Researcher: The target is an antibiotic biosynthesis monooxygenase from Chloroflexota: MEVPIVITEVAIFTALPGKDDQLGHAILQGLDIVRQHSECITAHATRCIEQPGRYMVNIVWTSLEAHTVDFRGGPLFPQWRGYIDGLIEGSAEIFHYQPF

The starting antibody Fv is: VH: DVQLQESGPSLVKPSQTLSLTCSVTGDSIEDDHYSWIRKFPGNRLEYMGYVAIYGKTDYNPSLKSRISITRDTSKNQYYLDLNSVTTEDTATYYCANVFRGYWGQGTLVTVSA VL: DIVLTQSPATLSVTPGNSVSLSCRASQSVGKNLHWYQQKSHESPRLLIKFADILLSGIPSRFSGSGSGTDFTLSINSVETEDFGMYFCQQGNSYPYTFGGGTKLEIK

The predicted pose of the binder on its target:
């Protein structure tokens, strides 16, 4: 009996100066877009205690390609990006993690 | 400061292919969605379609058999081909990243014999 | 396709007065409704995204409201640079569609 292997995306966002709360709200609204994707299992965000403008987003996907191909090339990605665009410093730090 | 700039012919004859180029500076097109939109005489706007990562596309069904949107990430450009044009395709054509609010200045293309 | 009906088609206003522009969708678009300004010989300028989020650099006299099918763009104390065309655009259902526009003109 096989258990499906899921992939955890961890994305770190840092707010532009003065945008801490605005980024947090935008992330929460944007995650409602992400959760519409059929391959998204869960999605949530937490705020860094030591650096309040730093956020961690955790999204569990059914596969790496569900995020990197299907979501990124599909119609939901530009909507997600539209929520957070203009609020982050630089680009997000994004890595994918598998069970070991 | 992302900038988009349309280029191509301003006059195309009926039944030919309308071909336009969008040059993008200040951002890479590789990882995002880039669109073509047109504005007809009389101020009606029509979304035509997009190209995205790995060259994935989706087109307005009204144009599906006539439209092709492609890209060249090494030149940071993407392209519109609209086949079998008629005078009803006369419009100002914009390249855009819609949800980020980036638009080119637009280029008027007239379809006339 | 989702039809966006903008009203009025033309709105004449004296600078300093406030106005509201309407956009109605033929079916729900949630908050996936965006507002553009287009002045003569210029490209569309995104003012408000997702119904009520004002873009950076847009004056605070602009605001948006609504959800589902009924949306409003408000301009408090209209200034002379505000005259031009205003379009709504939905991004909820493909293909994306635009309203027919409202022309804001000096009274």
């Amino acid at each position: 009996m096989e258990v499906p292997i899921v992939i955890t995306e961890v994305a770190i966002f840092t707010a532009l100066p003065g945008k801490d709360d605005q980024l947090g709200h935008a992330i929460l609204q944007g995650l409602d877009i992400v959760r519409q994707h059929s391959e998204c299992i869960t999605a949530h965000a937490t705020r860094c205690i030591e650096q309040p403008g730093r956020y961690m987003v955790n999204i569990v996907w059914t596969s790496l390609e569900a995020h990197t191909v299907d979501f990124r090339g599909g119609p939901l990605f530009p909507q997600w990006r539209g929520y957070i665009d203009g609020l982050i410093e630089g680009s997000a730090e994004i890595f994918h993690y598998q069970p070991f | 400061d992302v900038q988009l700039q349309e280029s191509g012919p301003s006059l195309v004859k009926p039944s030919q292919t309308l071909s336009l180029t969008c040059s993008v500076t200040g951002d890479s097109i590789e990882d995002d969605h880039y669109s073509w939109i047109r504005k007809f005489p009389g101020n009606r706007l029509e979304y035509m379609g997009y190209v995205a990562i790995y060259g994935k596309t989706d087109y307005n069904p009204s144009l599906k058999s006539r439209i092709s949107i492609t890209r060249d990430t090494s030149k940071n450009q993407y392209y519109l081909d609209l086949n079998s044009v008629t005078t009803e395709d006369t419009a100002t054509y914009y390249c855009a990243n819609v949800f980020r609010g980036y638009w080119g200045q637009g280029t008027l293309v007239t379809v006339s014999a | 396709d989702i039809v966006l009906t903008q009203s009025p088609a033309t709105l004449s206003v004296t600078p300093g007065n406030s106005v509201s522009l309407s956009c109605r969708a033929s079916q729900s678009v949630g908050k996936n409704l965006h507002w553009y300004q287009q002045k003569s010989h210029e490209s569309p300028r995104l003012l408000i995204k997702f119904a009520d989020i004002l873009l950076s650099g847009i004056p605070s006299r602009f605001s948006g409201s609504g959800s589902g099918t009924d949306f409003t763009l408000s301009i408090n104390s209209v200034e002379t640079e505000d005259f031009g065309m205003y379009f709504c655009q939905q991004g909820n259902s493909y293909p994306y569609t635009f309203g027919g526009g409202t022309k804001l003109e000096i009274k």

How does it sit?

Modeller: Every structure and outcome here is computed, and none rests on a binding measurement. Numbering runs sequentially along each chain; H: and L: mark the heavy and light chains, and unprefixed residues are the target's. The Fv covers a mostly helical patch. Its heavy chain spans V69 to D85, forming salt bridges with R81 and D85, while its light chain gathers around Q79, G82 and Y83.

Researcher: L:N32 in CDR-L1 hydrogen bonds to Q79. What does the substitution L:N32S do?

Modeller: The variant is predicted to bind more tightly and becomes the reference. Serine keeps the bond, and H:Y50 gains contacts along G73 to P75, though some packing on R81 and D85 goes. The smaller side chain may let the Fv settle differently.

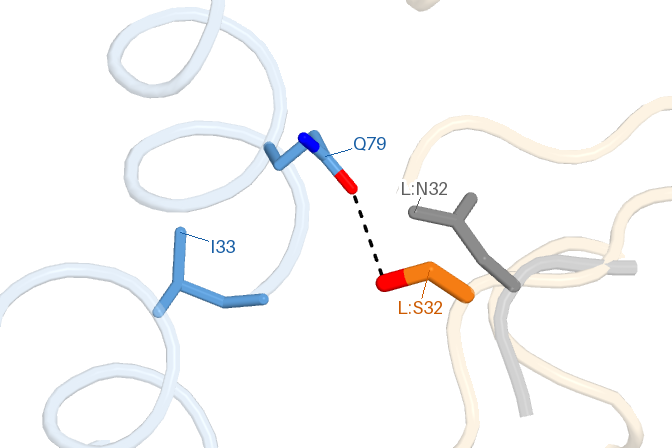
L:N32S is shown near I33 and Q79, with the old side chain gray, the new one orange and target residues blue. In every panel, a dashed line is a polar contact in that particular model; the description keeps to bonds found in a majority of the models.

Researcher: Consider H:D31Y, L:G91E and L:N92Y together. H:D31 makes a backbone hydrogen bond to R72, both light residues make one to Q79, and L:N92 also bonds to Q36.

Modeller: This variant is predicted to bind far more weakly, with no reliable placement on the target. Three larger side chains may crowd the interface, but their effects cannot be separated.

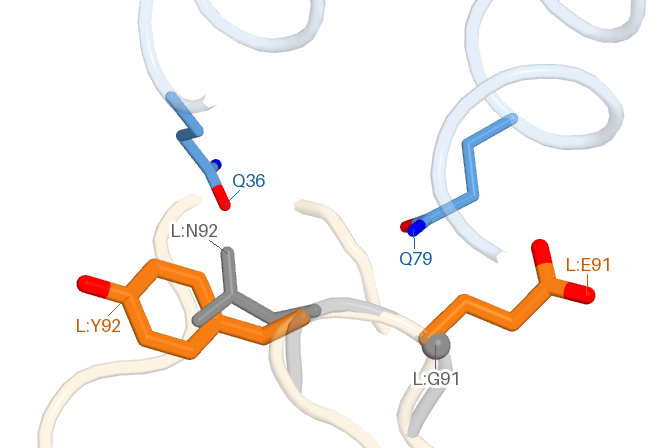
L:N92Y and L:G91E are overlaid on the reference pose beside Q36 and Q79.

Researcher: H:I53 in CDR-H2 rests against R72. What about H:I53P?

Modeller: It is predicted to bind more weakly. Proline still meets R72, but H:H33 loses F77 and H:Y50 loses G73 and G74. The rigid ring may reshape the loop and disturb its neighbours.

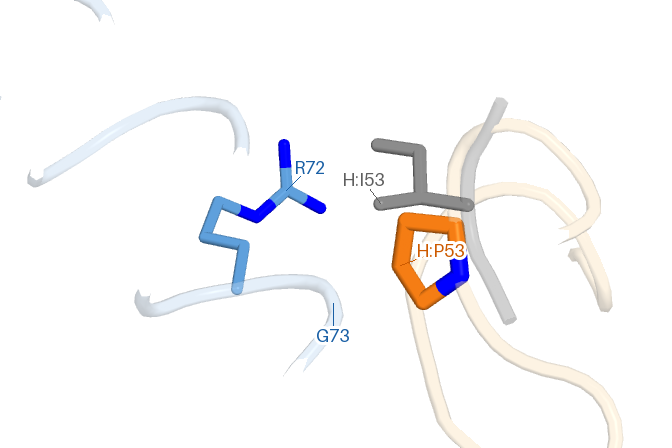
H:I53P is shown with R72 and G73.

Researcher: In CDR-H3, H:F99 lies against P78 and Q79. How does H:F99H fare?

Modeller: Predicted binding is tighter, making this the reference. Histidine keeps P78 and trades Q79 for R81, while H:R100 regains its packing on D85. A smaller, polar ring probably suits these charged surroundings.

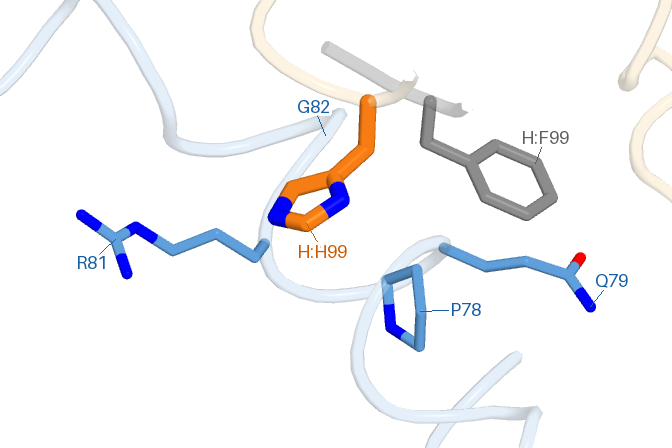
H:F99H is shown among P78, Q79, R81 and G82.

Researcher: And H:Y54R, where the CDR-H2 tyrosine touches V69?

Modeller: The variant is predicted to bind about as tightly, so the reference stays. Arginine also leans on V69, suggesting that this contact needs no ring.

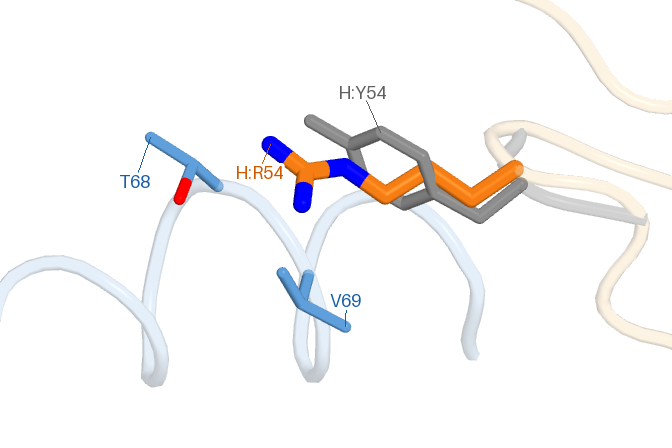
H:Y54R is shown beside T68 and V69.

Researcher: Take H:Y50R, H:R100V and L:G91S. H:Y50 bonds to the G73 backbone, H:R100 pairs with D85 near the like charge of R81, and L:G91 bonds to Q79.

Modeller: Much weaker binding is predicted, and no dependable pose emerges. Valine cannot make the D85 salt bridge, which may matter, but either other substitution could be responsible.

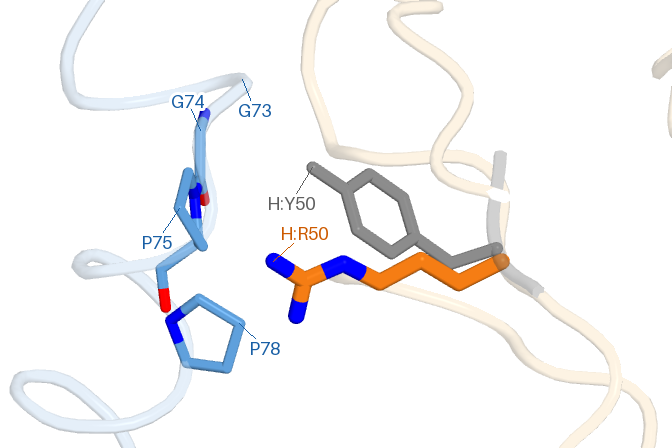
H:Y50R is overlaid on the reference pose near G73, G74, P75 and P78.

Researcher: H:D32 in CDR-H1 forms a salt bridge with R81. What happens with H:D32P?

Modeller: It is predicted to bind far more weakly. Proline makes no lasting contact with the target. Losing the charge pair is a likely cause, although proline also constrains the backbone.

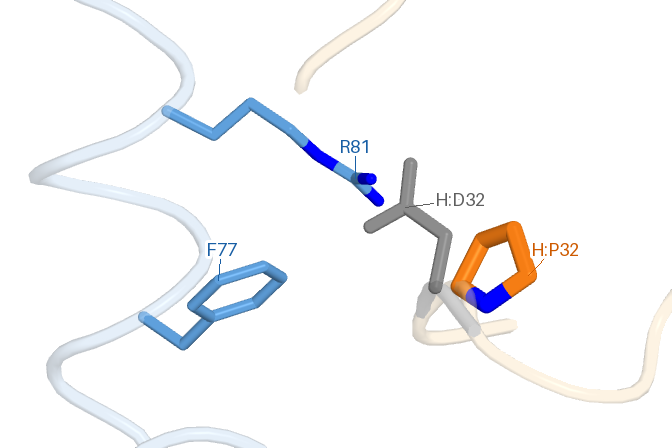
H:D32P is shown with F77 and R81.

Researcher: What of H:D31N, H:Y54F and H:H99F together? The old residues contact R72, V69, and P78 with R81, respectively.

Modeller: The combination is predicted to bind much more weakly. The R72 backbone bond and V69 contact survive, while phenylalanine at H:99 faces Q79 instead of R81. Undoing the histidine substitution plausibly contributes, as might removing an acid near R72.

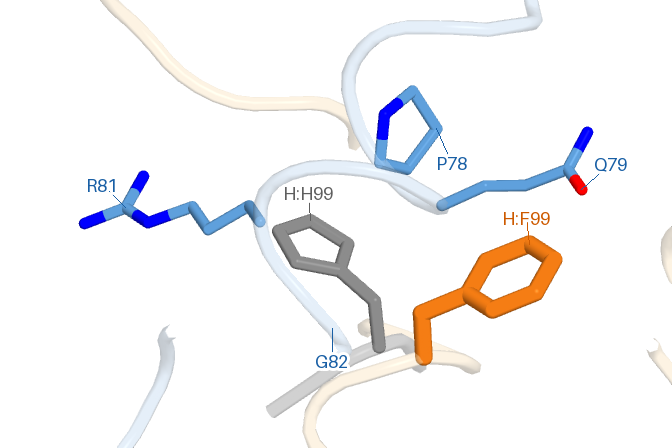
H:H99F is shown with P78, Q79, R81 and G82.

Researcher: Now H:D58N, L:S32I and L:N92K. H:D58 has no stable contact, L:S32 hydrogen bonds to Q79, and L:N92 only grazes Q79.

Modeller: This variant is predicted to bind more tightly, and all three substitutions enter the reference. Isoleucine packs against Q79, L:K92 brushes Q36 and Q79, and H:N58 still has no steady partner. L:Y94 gains P75, and H:R100 packs against R81. Packing seems able to replace the hydrogen bond at L:32, but no single substitution can be credited.

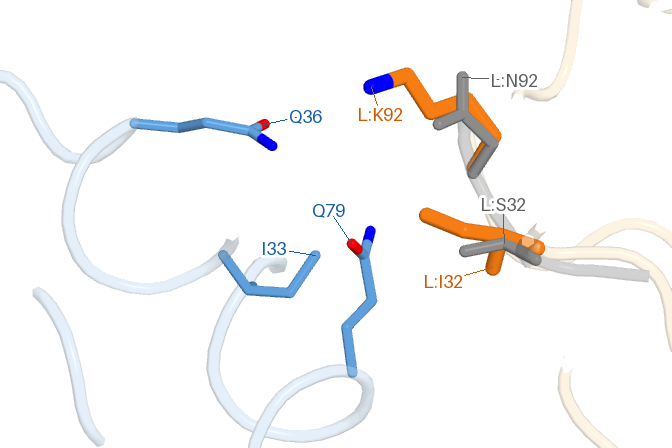
L:S32I and L:N92K are shown near I33, Q36 and Q79.

Researcher: Back at the tyrosine on V69, what does H:Y54Q do?

Modeller: Predicted binding is essentially unchanged, and tyrosine stays. Glutamine reaches V69 as arginine does, so quite different long side chains appear to serve.

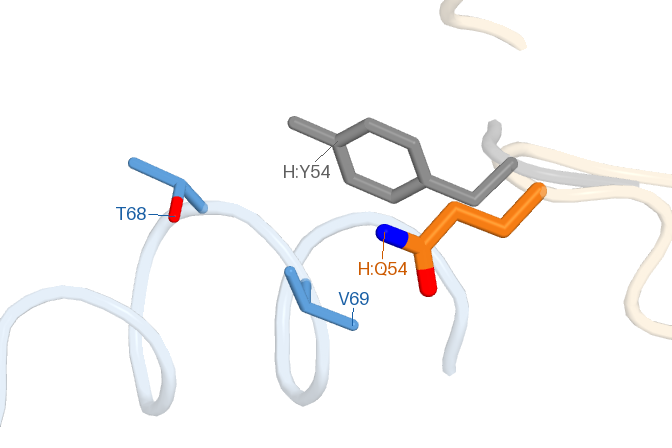
H:Y54Q is shown beside T68 and V69.

Researcher: L:G91 in CDR-L3 bonds to Q79 through its backbone. And L:G91D?

Modeller: That variant is predicted to bind far more weakly. The backbone bond persists, but the H:D32 salt bridge to R81 and the L:Y94 contact with P75 disappear. A charged side chain where glycine has none may shift the whole interface.

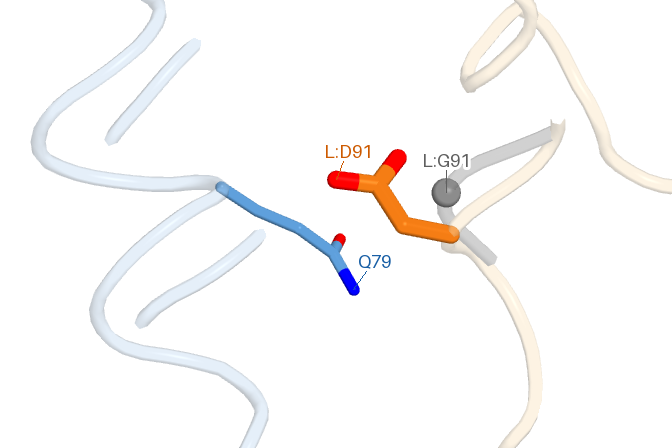
L:G91D is shown with Q79.

Researcher: How about H:Y50F, L:I32V and L:F50Y? H:Y50 skims G73 to P75, L:I32 packs against Q79, and L:F50 covers Q79, G82 and Y83.

Modeller: Together they are predicted to bind more weakly. H:F50 packs against G74 and P75, and L:Y50 bonds to the Q79 backbone, but valine only brushes I33 and Q79. The H:D32 salt bridge and H:R100 packing are lost, which may outweigh the gains.

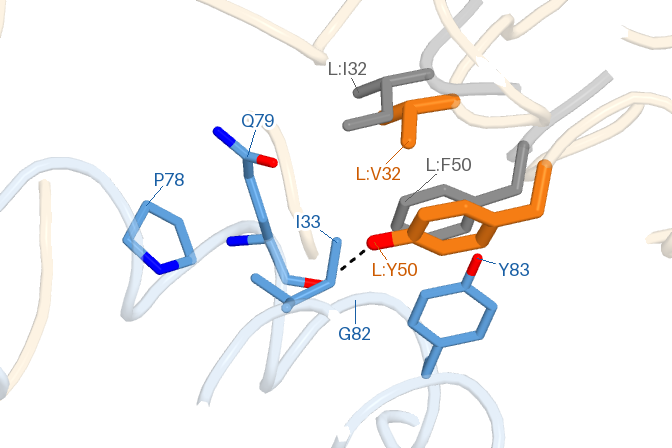
L:F50Y and L:I32V are shown with I33, P78, Q79, G82 and Y83.

Researcher: What about L:F50W alone, replacing that CDR-L2 ring over Q79, G82 and Y83?

Modeller: Predicted binding is far weaker. Tryptophan keeps Q79 and Y83 but leaves G82. L:K49 loses its bond to the D85 backbone, and H:R100 its packing on R81 and D85. The larger ring probably cannot lie as close to the helix.

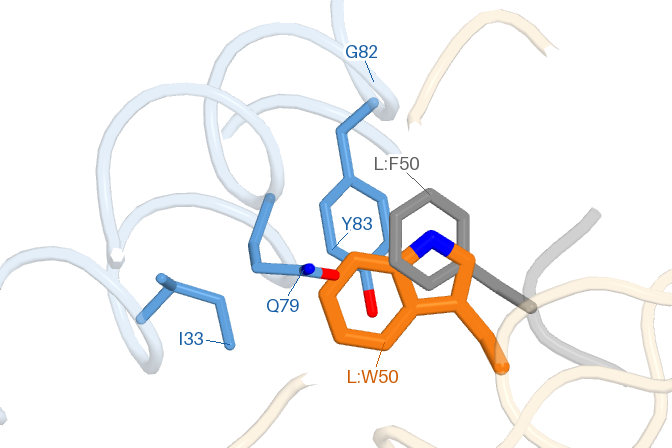
L:F50W is shown with I33, Q79, G82 and Y83.

Researcher: H:H99 sits against P78 and R81. What does H:H99F do by itself?

Modeller: It is predicted to bind much more weakly. Phenylalanine again swaps R81 for Q79, and H:R100 stops packing against D85. This isolates the preference for histidine, perhaps because it helps seat the neighbouring arginine.

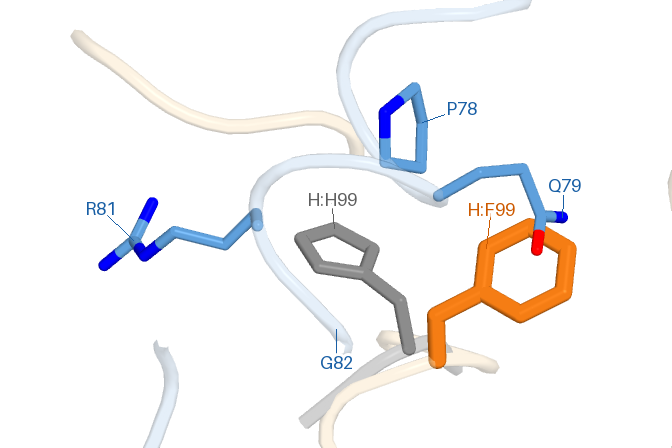
H:H99F is shown among P78, Q79, R81 and G82.

Researcher: Consider H:D31S, H:D32A and H:K56R. In the reference, the aspartates form salt bridges with R72 and R81 respectively, and the lysine rests on G73.

Modeller: The variant is predicted to bind far more weakly, in a different pose. H:S31 and H:R56 find no steady partner, and H:A32 merely grazes the target's own D32. Removing both acids plausibly unmoors CDR-H1, though H:K56R may contribute.

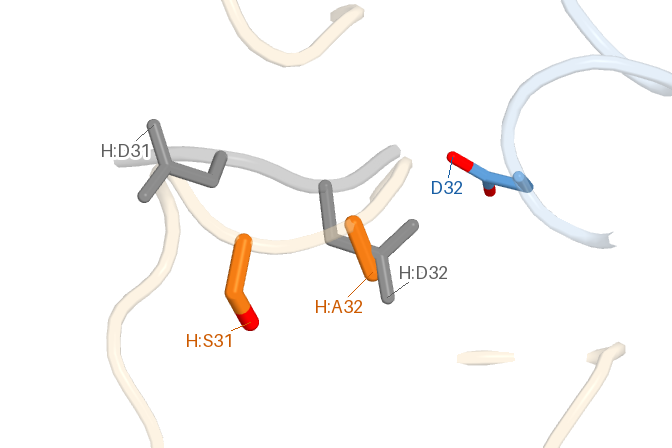
H:D32A and H:D31S are shown near the target's D32, with the reference binder overlaid on the variant's pose.

Researcher: And H:D31S alone, where aspartate holds R72 by a backbone bond and a salt bridge?

Modeller: Far weaker binding is predicted here too. The backbone bond remains but the salt bridge goes, and H:H33 moves its hydrogen bond from the G74 backbone to that of R72. The negative charge itself therefore seems important.

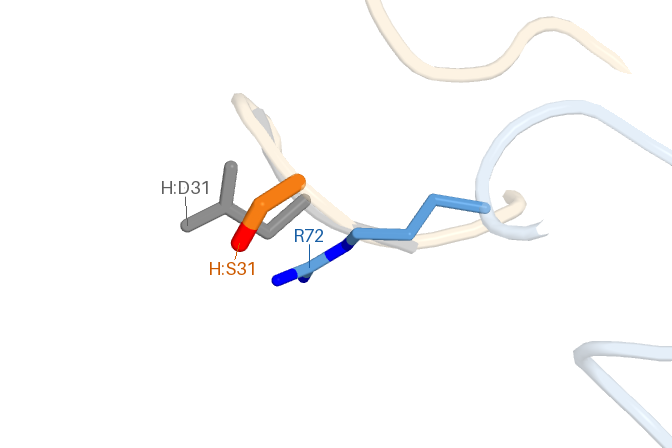
H:D31S is shown with R72.

Researcher: Which design is best overall?

Modeller: The one carrying H:D58N, H:F99H, L:N32I and L:N92K, which is predicted to bind far more tightly than the start and has a confidently modelled interface: VH: DVQLQESGPSLVKPSQTLSLTCSVTGDSIEDDHYSWIRKFPGNRLEYMGYVAIYGKTNYNPSLKSRISITRDTSKNQYYLDLNSVTTEDTATYYCANVHRGYWGQGTLVTVSA VL: DIVLTQSPATLSVTPGNSVSLSCRASQSVGKILHWYQQKSHESPRLLIKFADILLSGIPSRFSGSGSGTDFTLSINSVETEDFGMYFCQQGKSYPYTFGGGTKLEIK

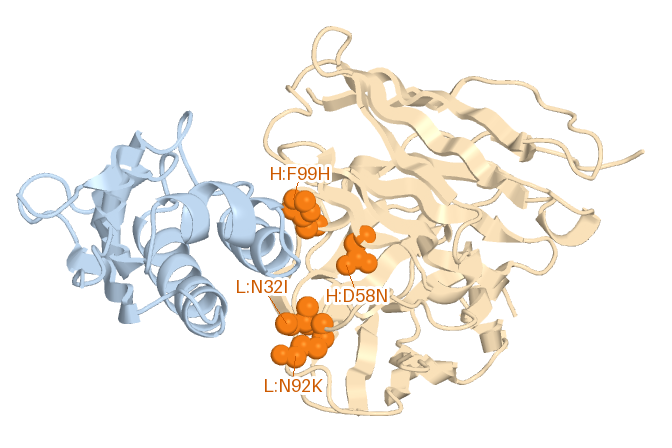
The whole final complex shows the target in pale blue, the binder in pale orange and side chains differing from the start as orange spheres.

Researcher: So what does this target want from a binder?

Modeller: The predictions favor acids at H:31 and H:32 facing R72 and R81, with histidine at H:99 against P78 and R81. The best design also keeps H:R100 paired with D85 and H:H33 over G73 to P78, though neither is varied alone. Around Q79, the predictions favor glycine at L:91 and phenylalanine at L:50, and they accommodate isoleucine at L:32. H:54 tolerates tyrosine, arginine or glutamine against V69. Avoid removing the CDR-H1 acids, proline at H:32 or H:53, phenylalanine at H:99, an acid at L:91 and tryptophan at L:50.